# Nanobody mutants against a nucleotidyltransferase domain-containing protein

The target is a nucleotidyltransferase domain-containing protein from Planctomycetota.

Target sequence: MIEKAHVNGNGADRHLLAQCKAAICEVAPEAHVVLYGSRARGDARDDSDYDLLVLVDREVDVSLERAIVDRLAPLEARTGKALTTLVYNRTQWNSPLYRAMPLHQSVAREGRTL

Starting nanobody, numbered sequentially along the chain: EVQLVESGGGLVQPGGSLRLSCTTSTSISSLLSAGWYRQAPGKQRELVASIYYNGKTIYADSMKGRFTISRDNARNTVFLEMNNLTTEDTAVYYCNAIFFSLLGGRRRYWGQGTQVTVSS

Predicted starting complex, target first:
């Protein structure tokens, strides 16, 4: 019979997150990917968004953001989960201006590197 | 801040049709993707359909052939046309959109939902 008892909800999360990391890295192999938001805090509902910060070593433009969306779309279709990315240049992310942002402070507090 | 407003829900008999609309408070020319999810009582929210910046569409398997997603950039609106509805389609339908990161630190937005009830 099906061994559903040993597959808890977090096992599916870990698999999905690994697939997200792999998909993002096919576009930007250098990417540093961080889970944040309710999934990182541990207070997410099963249908909560997956919030992913993507730091890259190149200029972020429309083409890069589109390429990342293209790679994540099949995962969204297959799982029905909302996969949301924020993409920033790593040097800019670490600048004083970006470090003052509430988002930066939330990621520093609760982010989980993938 | 981006706001999404759904409309077009309501009560319909089995076999009927509805057209849902989702209007955004900002230009959808910045859109990476938009879509519809639904949540039936006691169930998890599930994807219904998505439309991407390049016009590509994706549908959950159970919706193929019955539902059509589309967008009208001039009206900042995403549509879901639902045909041949059954009672299993009864749910709250949520619009969802992803915009470029240039809209601040948050780029995925959800509407409040619109109720669709299929009942004879």
């Amino acid at each position: 019979m099906i061994e559903k008892a040993h597959v808890n909800g977090n096992g599916a999360d870990r698999h999905l997150l690994a697939q997200c990391k792999a998909a993002i890295c096919e576009v930007a192999p250098e990417a540093h990917v961080v889970l944040y938001g309710s999934r990182a805090r541990g207070d997410a509902r099963d249908d909560s968004d997956y919030d992913l910060l993507v730091l890259v070593d190149r200029e972020v433009d429309v083409s890069l953001e589109r390429a990342i969306v293209d790679r994540l779309a099949p995962l969204e279709a297959r799982t029905g989960k909302a996969l949301t990315t924020l993409v920033y240049n790593r040097t800019q992310w670490n600048s004083p201006l970006y470090r003052a942002m509430p988002l930066h402070q939330s990621v520093a507090r609760e982010g989980r590197t993938l | 801040e981006v706001q999404l407003v759904e409309s077009g829900g309501g009560l319909v008999q089995p076999g009927g049709s509805l057209r849902l609309s989702c209007t955004t408070s900002t230009s959808i020319s910045s859109l990476l993707s938009a879509g519809w999810y639904r949540q039936a009582p006691g169930k998890q929210r599930e994807l219904v359909a998505s439309i991407y910046y390049n016009g590509k569409t994706i549908y959950a398997d159970s919706m193929k052939g019955r539902f059509t997603i589309s967008r009208d950039n001039a009206r900042n609106t995403v549509f879901l046309e639902m045909n041949n509805l059954t009672t299993e389609d009864t749910a709250v339908y949520y619009c969802n959109a992803i915009f470029f990161s240039l809209l601040g630190g948050r780029r995925r937005y959800w509407g409040q939902g619109t109720q669709v009830t299929v009942s004879s």

All structures and binding outcomes here are computed predictions, with no measurements behind them.

## 1. Mutant L32N

Problem: Would L32N hurt how the nanobody sticks to the target?

Solution: Yes, it is predicted to hurt badly. In CDR1, L32 rests against E65, R66 and V69 on a target helix. With asparagine, the model finds no reliable placement for the nanobody. A short polar amide is probably a poor cover for the valine and the hydrocarbon stems of its charged neighbors. The starting design remains the current lead.

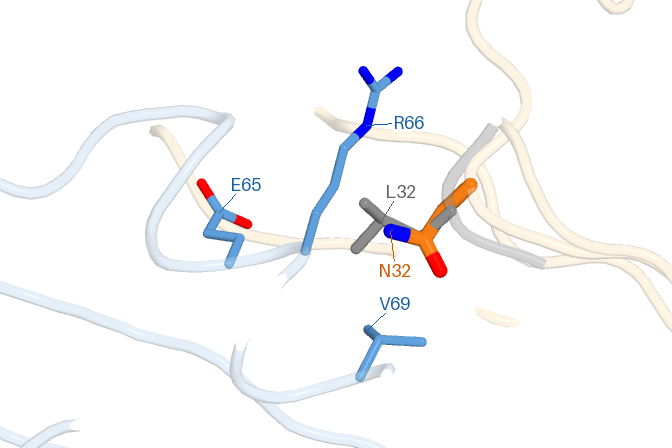
L32N near target E65, R66 and V69, with the old side chain gray, the new one orange and target residues blue. Dashes in these pictures mark polar contacts in a single prediction; only those that persist from model to model count as bonds in the text.

## 2. Mutant Y52M

Problem: Does Y52M strengthen the binding of the nanobody to the target?

Solution: Yes, it strengthens predicted binding. Methionine keeps the contacts this CDR2 tyrosine makes with target V69 and A73. Elsewhere, binder Y37 meets target A82 and binder Q44 hydrogen-bonds to target K81, while binder I58 leaves target A77. A flexible nonpolar chain may fit this patch of small hydrophobic residues better than a rigid ring. The mutant becomes the current lead.

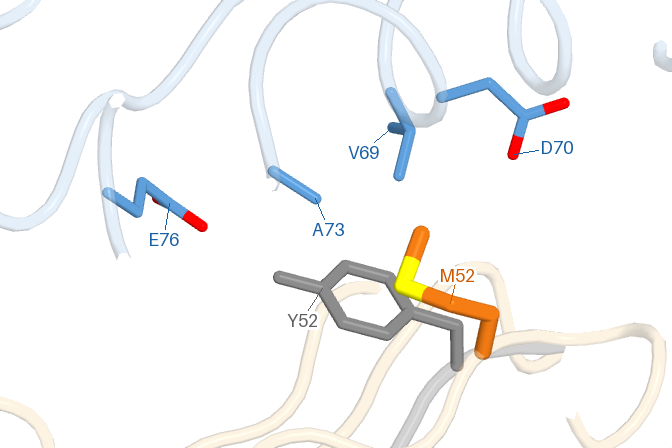
Y52M beside target V69, D70, A73 and E76.

## 3. Mutant F100Y

Problem: What consequence does F100Y have for binding?

Solution: Essentially none is predicted. In CDR3, F100 lies against target D61, V62 and E65, whereas tyrosine keeps only V62. Neither the added hydroxyl nor the narrower footprint seems to matter much. The current lead keeps F100.

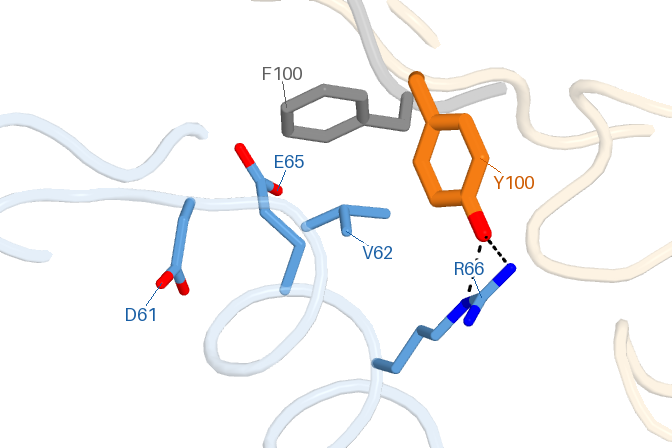
F100Y with target D61, V62, E65 and R66.

## 4. Mutant S33I

Problem: Would S33I weaken the nanobody's hold on the target?

Solution: No, the model suggests no real effect. The CDR1 serine only grazes target V69, while isoleucine makes full nonpolar contact, and binder M52 also reaches target D70. However, binder Y37 and Q44 lose their contacts with target A82 and K81, which may cancel the gain. The mutation is set aside.

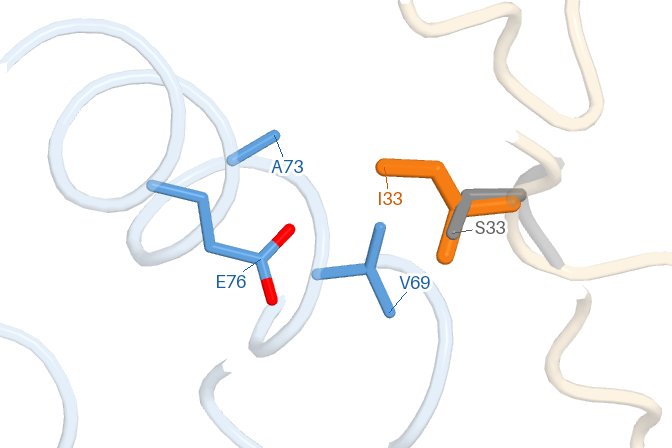
S33I near target V69, A73 and E76.

## 5. Mutant M52L+Y53F+R106Q

Problem: Does M52L+Y53F+R106Q make binding stronger?

Solution: No, predicted binding gets weaker. In CDR2, L52 keeps target A73 but trades V69 for D70. F53 still touches target R66, but loses the tyrosine's contact and hydrogen bond with D70. In CDR3, Q106 gives up a salt bridge to target D49 for hydrogen bonds to E65 and T85. Binder K56 gains a salt bridge to target D70. Losing the tyrosine hydroxyl is a plausible cost, but the mutations cannot be separated, and none is kept.

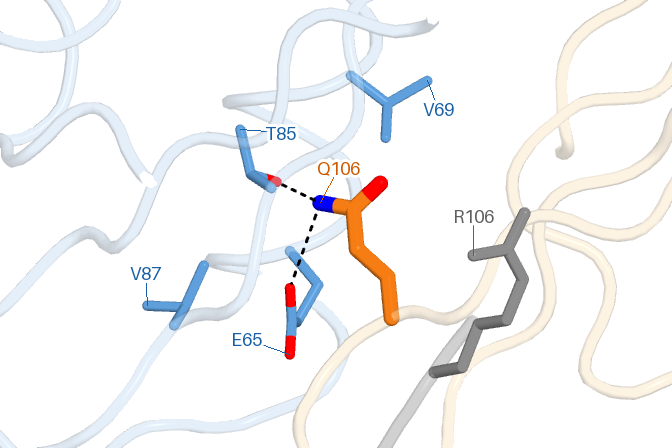
R106Q with target E65, V69, T85 and V87, the old binder laid onto the new pose.

## 6. Mutant R108N

Problem: What does R108N do to binding?

Solution: Predicted binding becomes much weaker. R108 in CDR3 forms a salt bridge with target E76, lies along A82 and T84, and hydrogen-bonds to T84 and the L83 backbone. With asparagine, no trustworthy complex emerges. The shorter, neutral side chain presumably cannot link the target's helix and strand as arginine does. The current lead keeps R108.

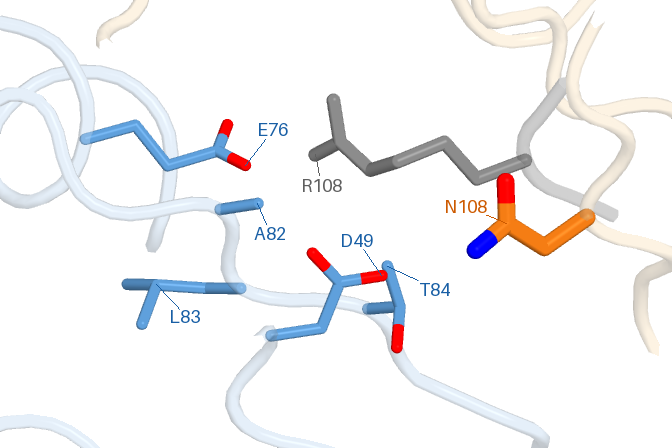
R108N among target D49, E76, A82, L83 and T84.

## 7. Mutant Y53I+R108P

Problem: Would Y53I+R108P hurt the nanobody's grip?

Solution: Yes, a large loss is predicted, and the binding pose becomes uncertain. Isoleucine cannot make the hydrogen bond from binder Y53 to target D70. Proline has neither the charge nor the donors that R108 offers target E76, L83 and T84. Since replacing R108 alone is already very damaging in the model, this says little about Y53I. Both are dropped.

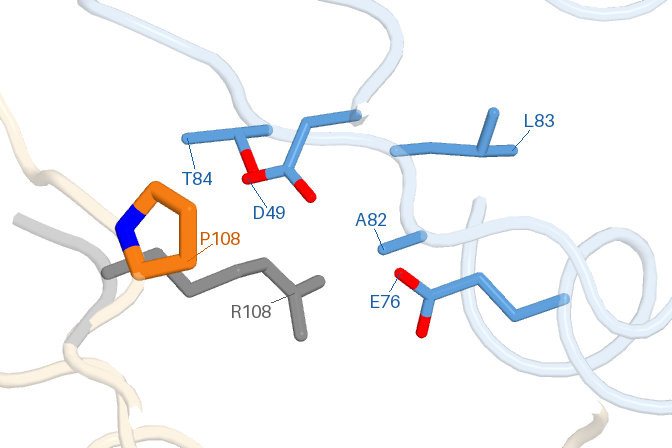
R108P near target E76, A82, L83 and T84, the variant laid onto the earlier design's pose.

## 8. Mutant S33I+F100Y+R106G

Problem: Does S33I+F100Y+R106G strengthen binding?

Solution: Yes, stronger binding is predicted. I33 settles against target V69, and Y100 retains the phenylalanine's contacts with target D61, V62 and E65. G106 gives up the salt bridge to target D49 and only skims E65 and the T84–L86 strand. Binder M52 gains target D70, while binder Q44 loses its hydrogen bond to target K81.

S33I and F100Y each look neutral alone, so the gain could come from R106G or from the combination. Glycine may let CDR3 settle more easily beside the strand. This mutant becomes the current lead.

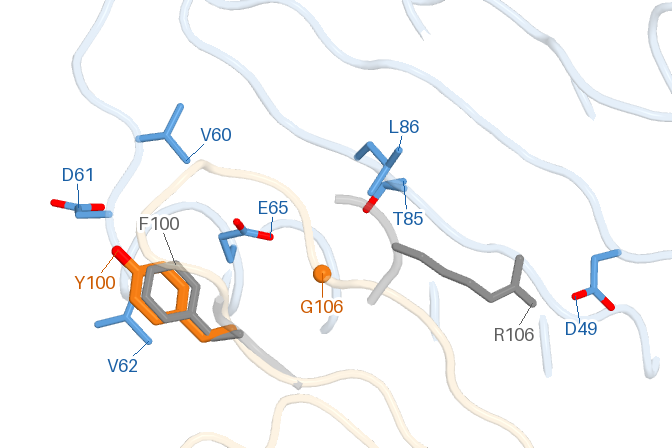
F100Y and R106G with target D49, D61, V62, E65, T85 and L86.

## 9. Mutant Y100G

Problem: What consequence does Y100G have for binding?

Solution: Predicted binding is about unchanged. Removing the ring erases the contacts with target D61 and V62 and leaves only a faint one with E65. Neighboring binder S101 now hydrogen-bonds to target E65 through both backbone and side chain, which may compensate. The ring appears dispensable, though the current lead keeps it.

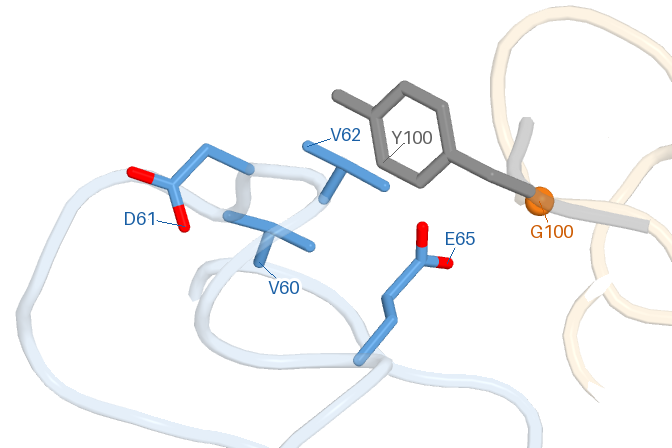
Y100G beside target V60, D61, V62 and E65.

## 10. Mutant L103R

Problem: Would L103R hurt how the nanobody sticks?

Solution: No, it is expected to have little effect. Leucine and arginine at this CDR3 position both merely brush target Y88 and Y98. The site probably lies at the rim of the interface, where a charge can stay in water. L103 is retained.

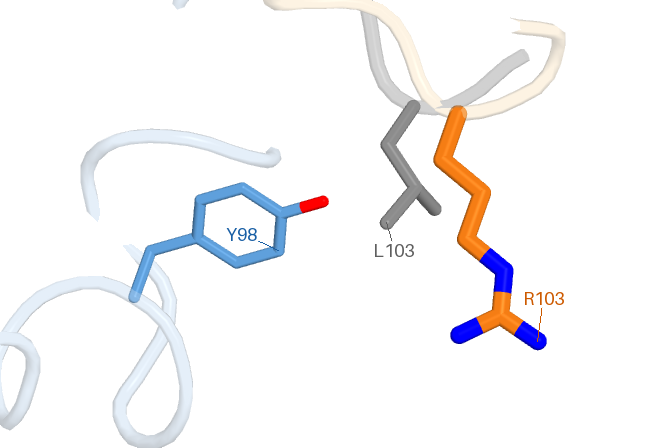
L103R near target Y98.

## 11. Mutant G106N

Problem: Does G106N tighten binding to the target?

Solution: No, predicted binding stays about the same. In place of glycine's glancing contacts with target E65 and T84–L86, asparagine hydrogen-bonds to E65. That bond may only repay the cost of displacing water. A small neutral amide is evidently tolerated, but the current lead keeps G106.

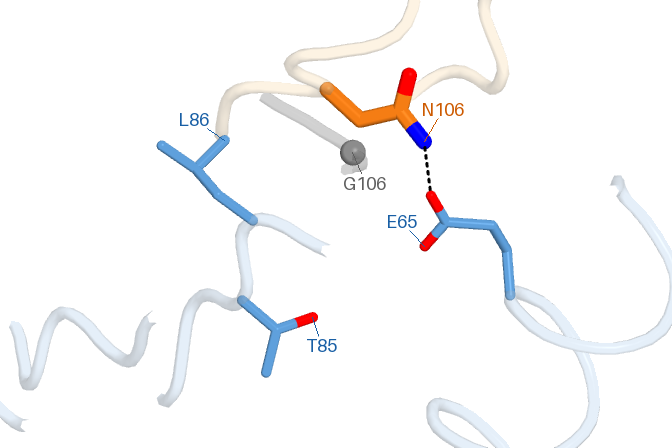
G106N with target E65, T85 and L86.

## 12. Mutant G106L+R108S

Problem: How does G106L+R108S affect binding?

Solution: Binding is predicted to become far weaker, with no dependable pose. Leucine adds bulk where glycine sits near target E65 and T85. Serine removes the arginine's salt bridge to target E76 and is likely too short to replace its hydrogen bonds to the strand. Losing R108 could explain the whole result, so G106L cannot be judged. Neither is carried forward.

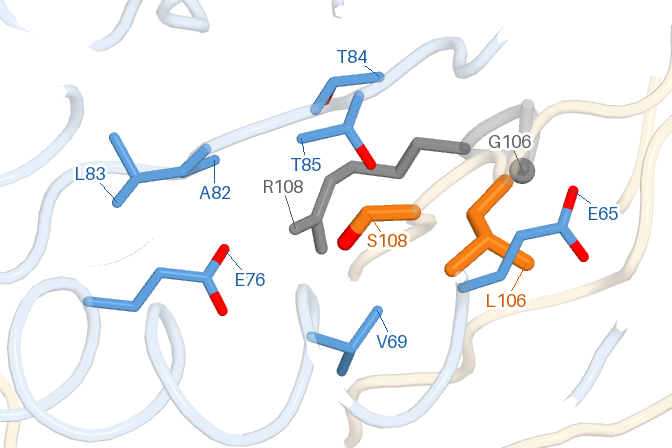
R108S and G106L near target E65, E76, A82, L83, T84 and T85.

## 13. Mutant Y100V

Problem: Would Y100V be harmful to binding?

Solution: No, the prediction shows no real change. Valine keeps a nonpolar contact with target V62 but no longer reaches D61 or E65. With phenylalanine, tyrosine, glycine and valine all performing similarly, this position seems to contribute little through its side chain. Y100 stays.

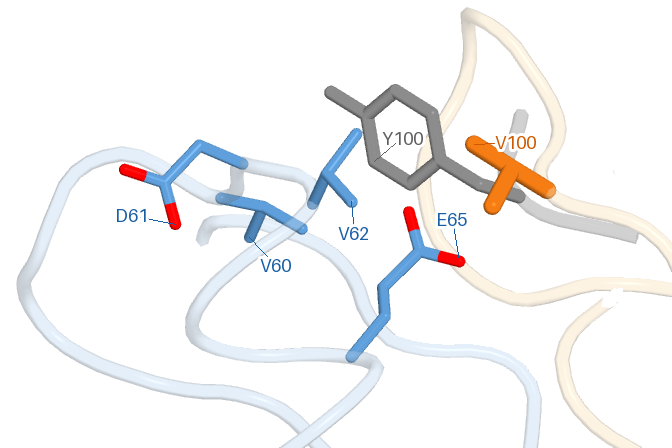
Y100V with target V60, D61, V62 and E65.

## 14. Mutant G105D

Problem: Does G105D strengthen the interaction?

Solution: No, computed binding remains similar. G105 in CDR3 makes a backbone-to-backbone hydrogen bond with target V87, while aspartate loses it and only just reaches L86. Binder Y100 also leaves target D61 and E65. In the framework, binder Y37 and Q44 engage target K81, and binder L47 meets target E76. These gains may offset the losses in the loop. The current lead keeps G105.

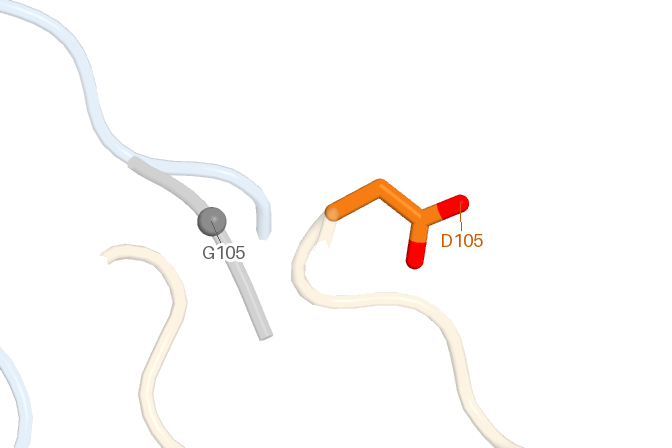
G105D, with the old binder laid onto the new pose and no target residue close enough to draw.

## 15. Mutant R107V+R108Y

Problem: What consequence does R107V+R108Y have for binding?

Solution: The model predicts much weaker binding. Binder position 107 has only marginal contact with target L86, before and after. Y108 touches target T84 and L86 and hydrogen-bonds to D51, but the arginine's salt bridge to E76 and hydrogen bonds to L83 and T84 are gone. Binder L32 loses target V69, and binder L47 shifts from target A77 to E76 and G80. Given R108N, the missing R108 is the likelier cause. Both mutations are discarded.

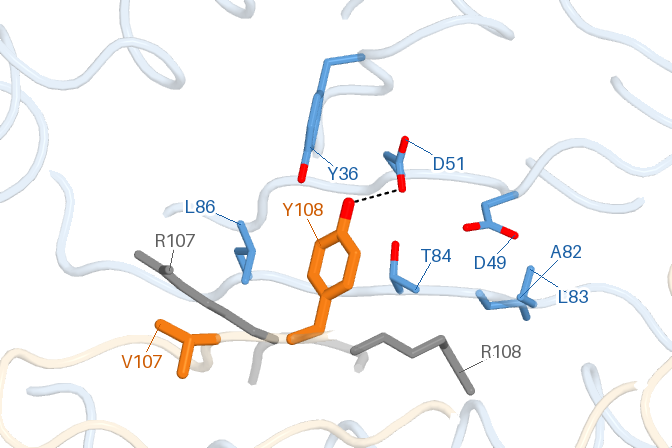
R108Y and R107V among target D51, A82, L83, T84 and L86.

## 16. Mutant Y53F+G106D

Problem: Would Y53F+G106D hurt binding?

Solution: Yes, it is predicted to hurt a great deal. F53 keeps target R66 but again loses D70, and binder M52 slips off target A73. D106 puts a negative charge close to target E65. Since similarly sized, neutral asparagine is tolerated there, repulsion is a reasonable suspect, although the missing hydroxyl at 53 may share the blame. The current lead is unchanged.

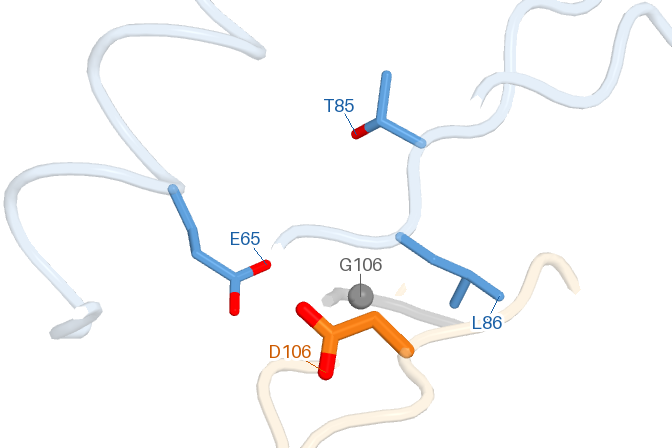
G106D beside target E65, T85 and L86.

## 17. Mutant I28L+I58L

Problem: Does I28L+I58L strengthen binding?

Solution: Yes, predicted binding improves. Position 28 in CDR1 has no persistent target contact with either residue. In CDR2, L58 keeps target A73 and lets go of A77. Meanwhile binder I33 gains target A73, and binder L47 gains target G80. Moving a side-chain branch may let nearby nonpolar groups fit together better, but the contacts do not clearly explain the gain or assign it to either mutation. The mutant becomes the current lead.

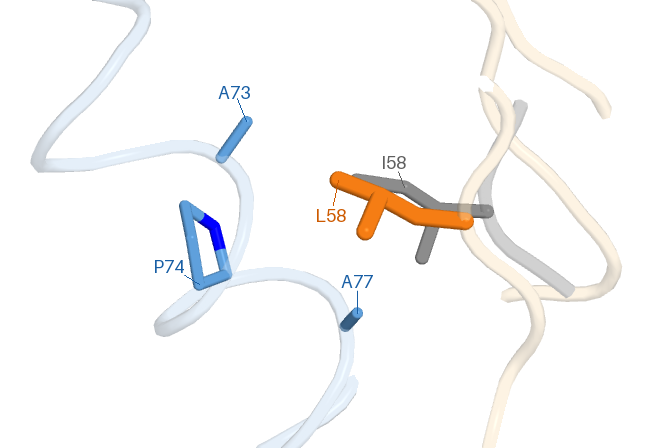
I58L near target A73, P74 and A77.

## 18. Mutant L32Q+I33F+M52Y

Problem: What does L32Q+I33F+M52Y mean for binding?

Solution: Predicted binding falls sharply. Q32 keeps target R66 but loses E65 and V69, and F33 gives up the isoleucine's contacts with target V69 and A73. Y52 still touches those residues, trading contact with target D70 for a hydrogen bond to E76. Binder G105 gains a backbone hydrogen bond to target E65. Poorer aliphatic cover of the helix would fit the results for L32N and Y52M, though no single mutation can be blamed. None is kept.

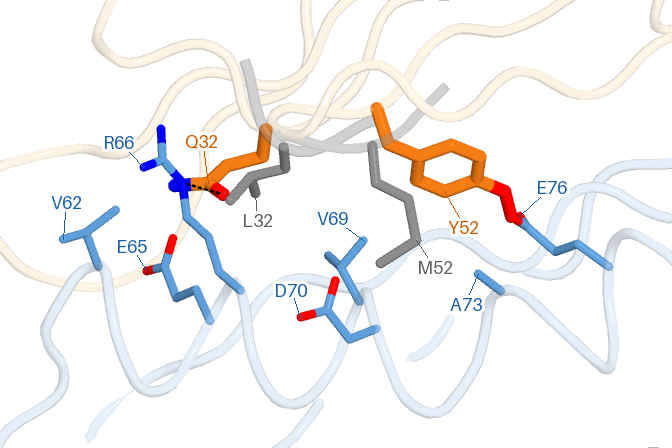
M52Y and L32Q along target E65, R66, V69, D70, A73 and E76.

## The resulting design

The best design is mutant 17, which carries I28L+S33I+Y52M+I58L+F100Y+R106G. It is predicted to bind far better than the starting nanobody, with a confidently modelled interface.

Final sequence: EVQLVESGGGLVQPGGSLRLSCTTSTSLSSLLIAGWYRQAPGKQRELVASIMYNGKTLYADSMKGRFTISRDNARNTVFLEMNNLTTEDTAVYYCNAIFYSLLGGGRRYWGQGTQVTVSS

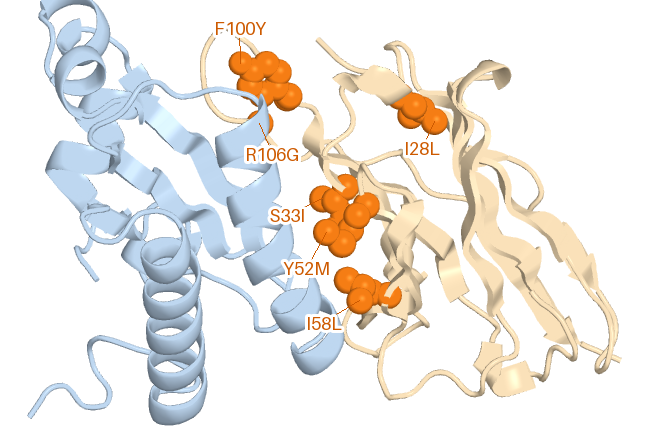
The whole final complex, with the target pale blue, the binder pale orange and side chains that differ from the start as orange spheres.

## What the target wants from a binder

The predictions favor arginine at binder position 108, where length, charge and hydrogen-bond donors together serve target E76, L83 and T84. Every mutant lacking it fares far worse.

Over target V69 and A73, they favor nonpolar, nonaromatic side chains: binder L32, I33, M52 and L58. Beside these, Y53 offers a ring to target R66 and a hydroxyl to D70. It seems worth keeping, although it is never changed alone. In the framework, binder Q44, R45 and W110 engage the target's acidic D46–D49 loop, while Y37 and L47 cover target A77, G80 and A82; these positions are untested.

At binder 106, the predictions favor glycine or asparagine, while positions 100, 103 and 105 tolerate the changes tried. They argue against replacing R108 or putting a polar amide at 32. Less firmly, they also discourage aromatic rings at 33 and 52, and an acid at 106 next to target E65.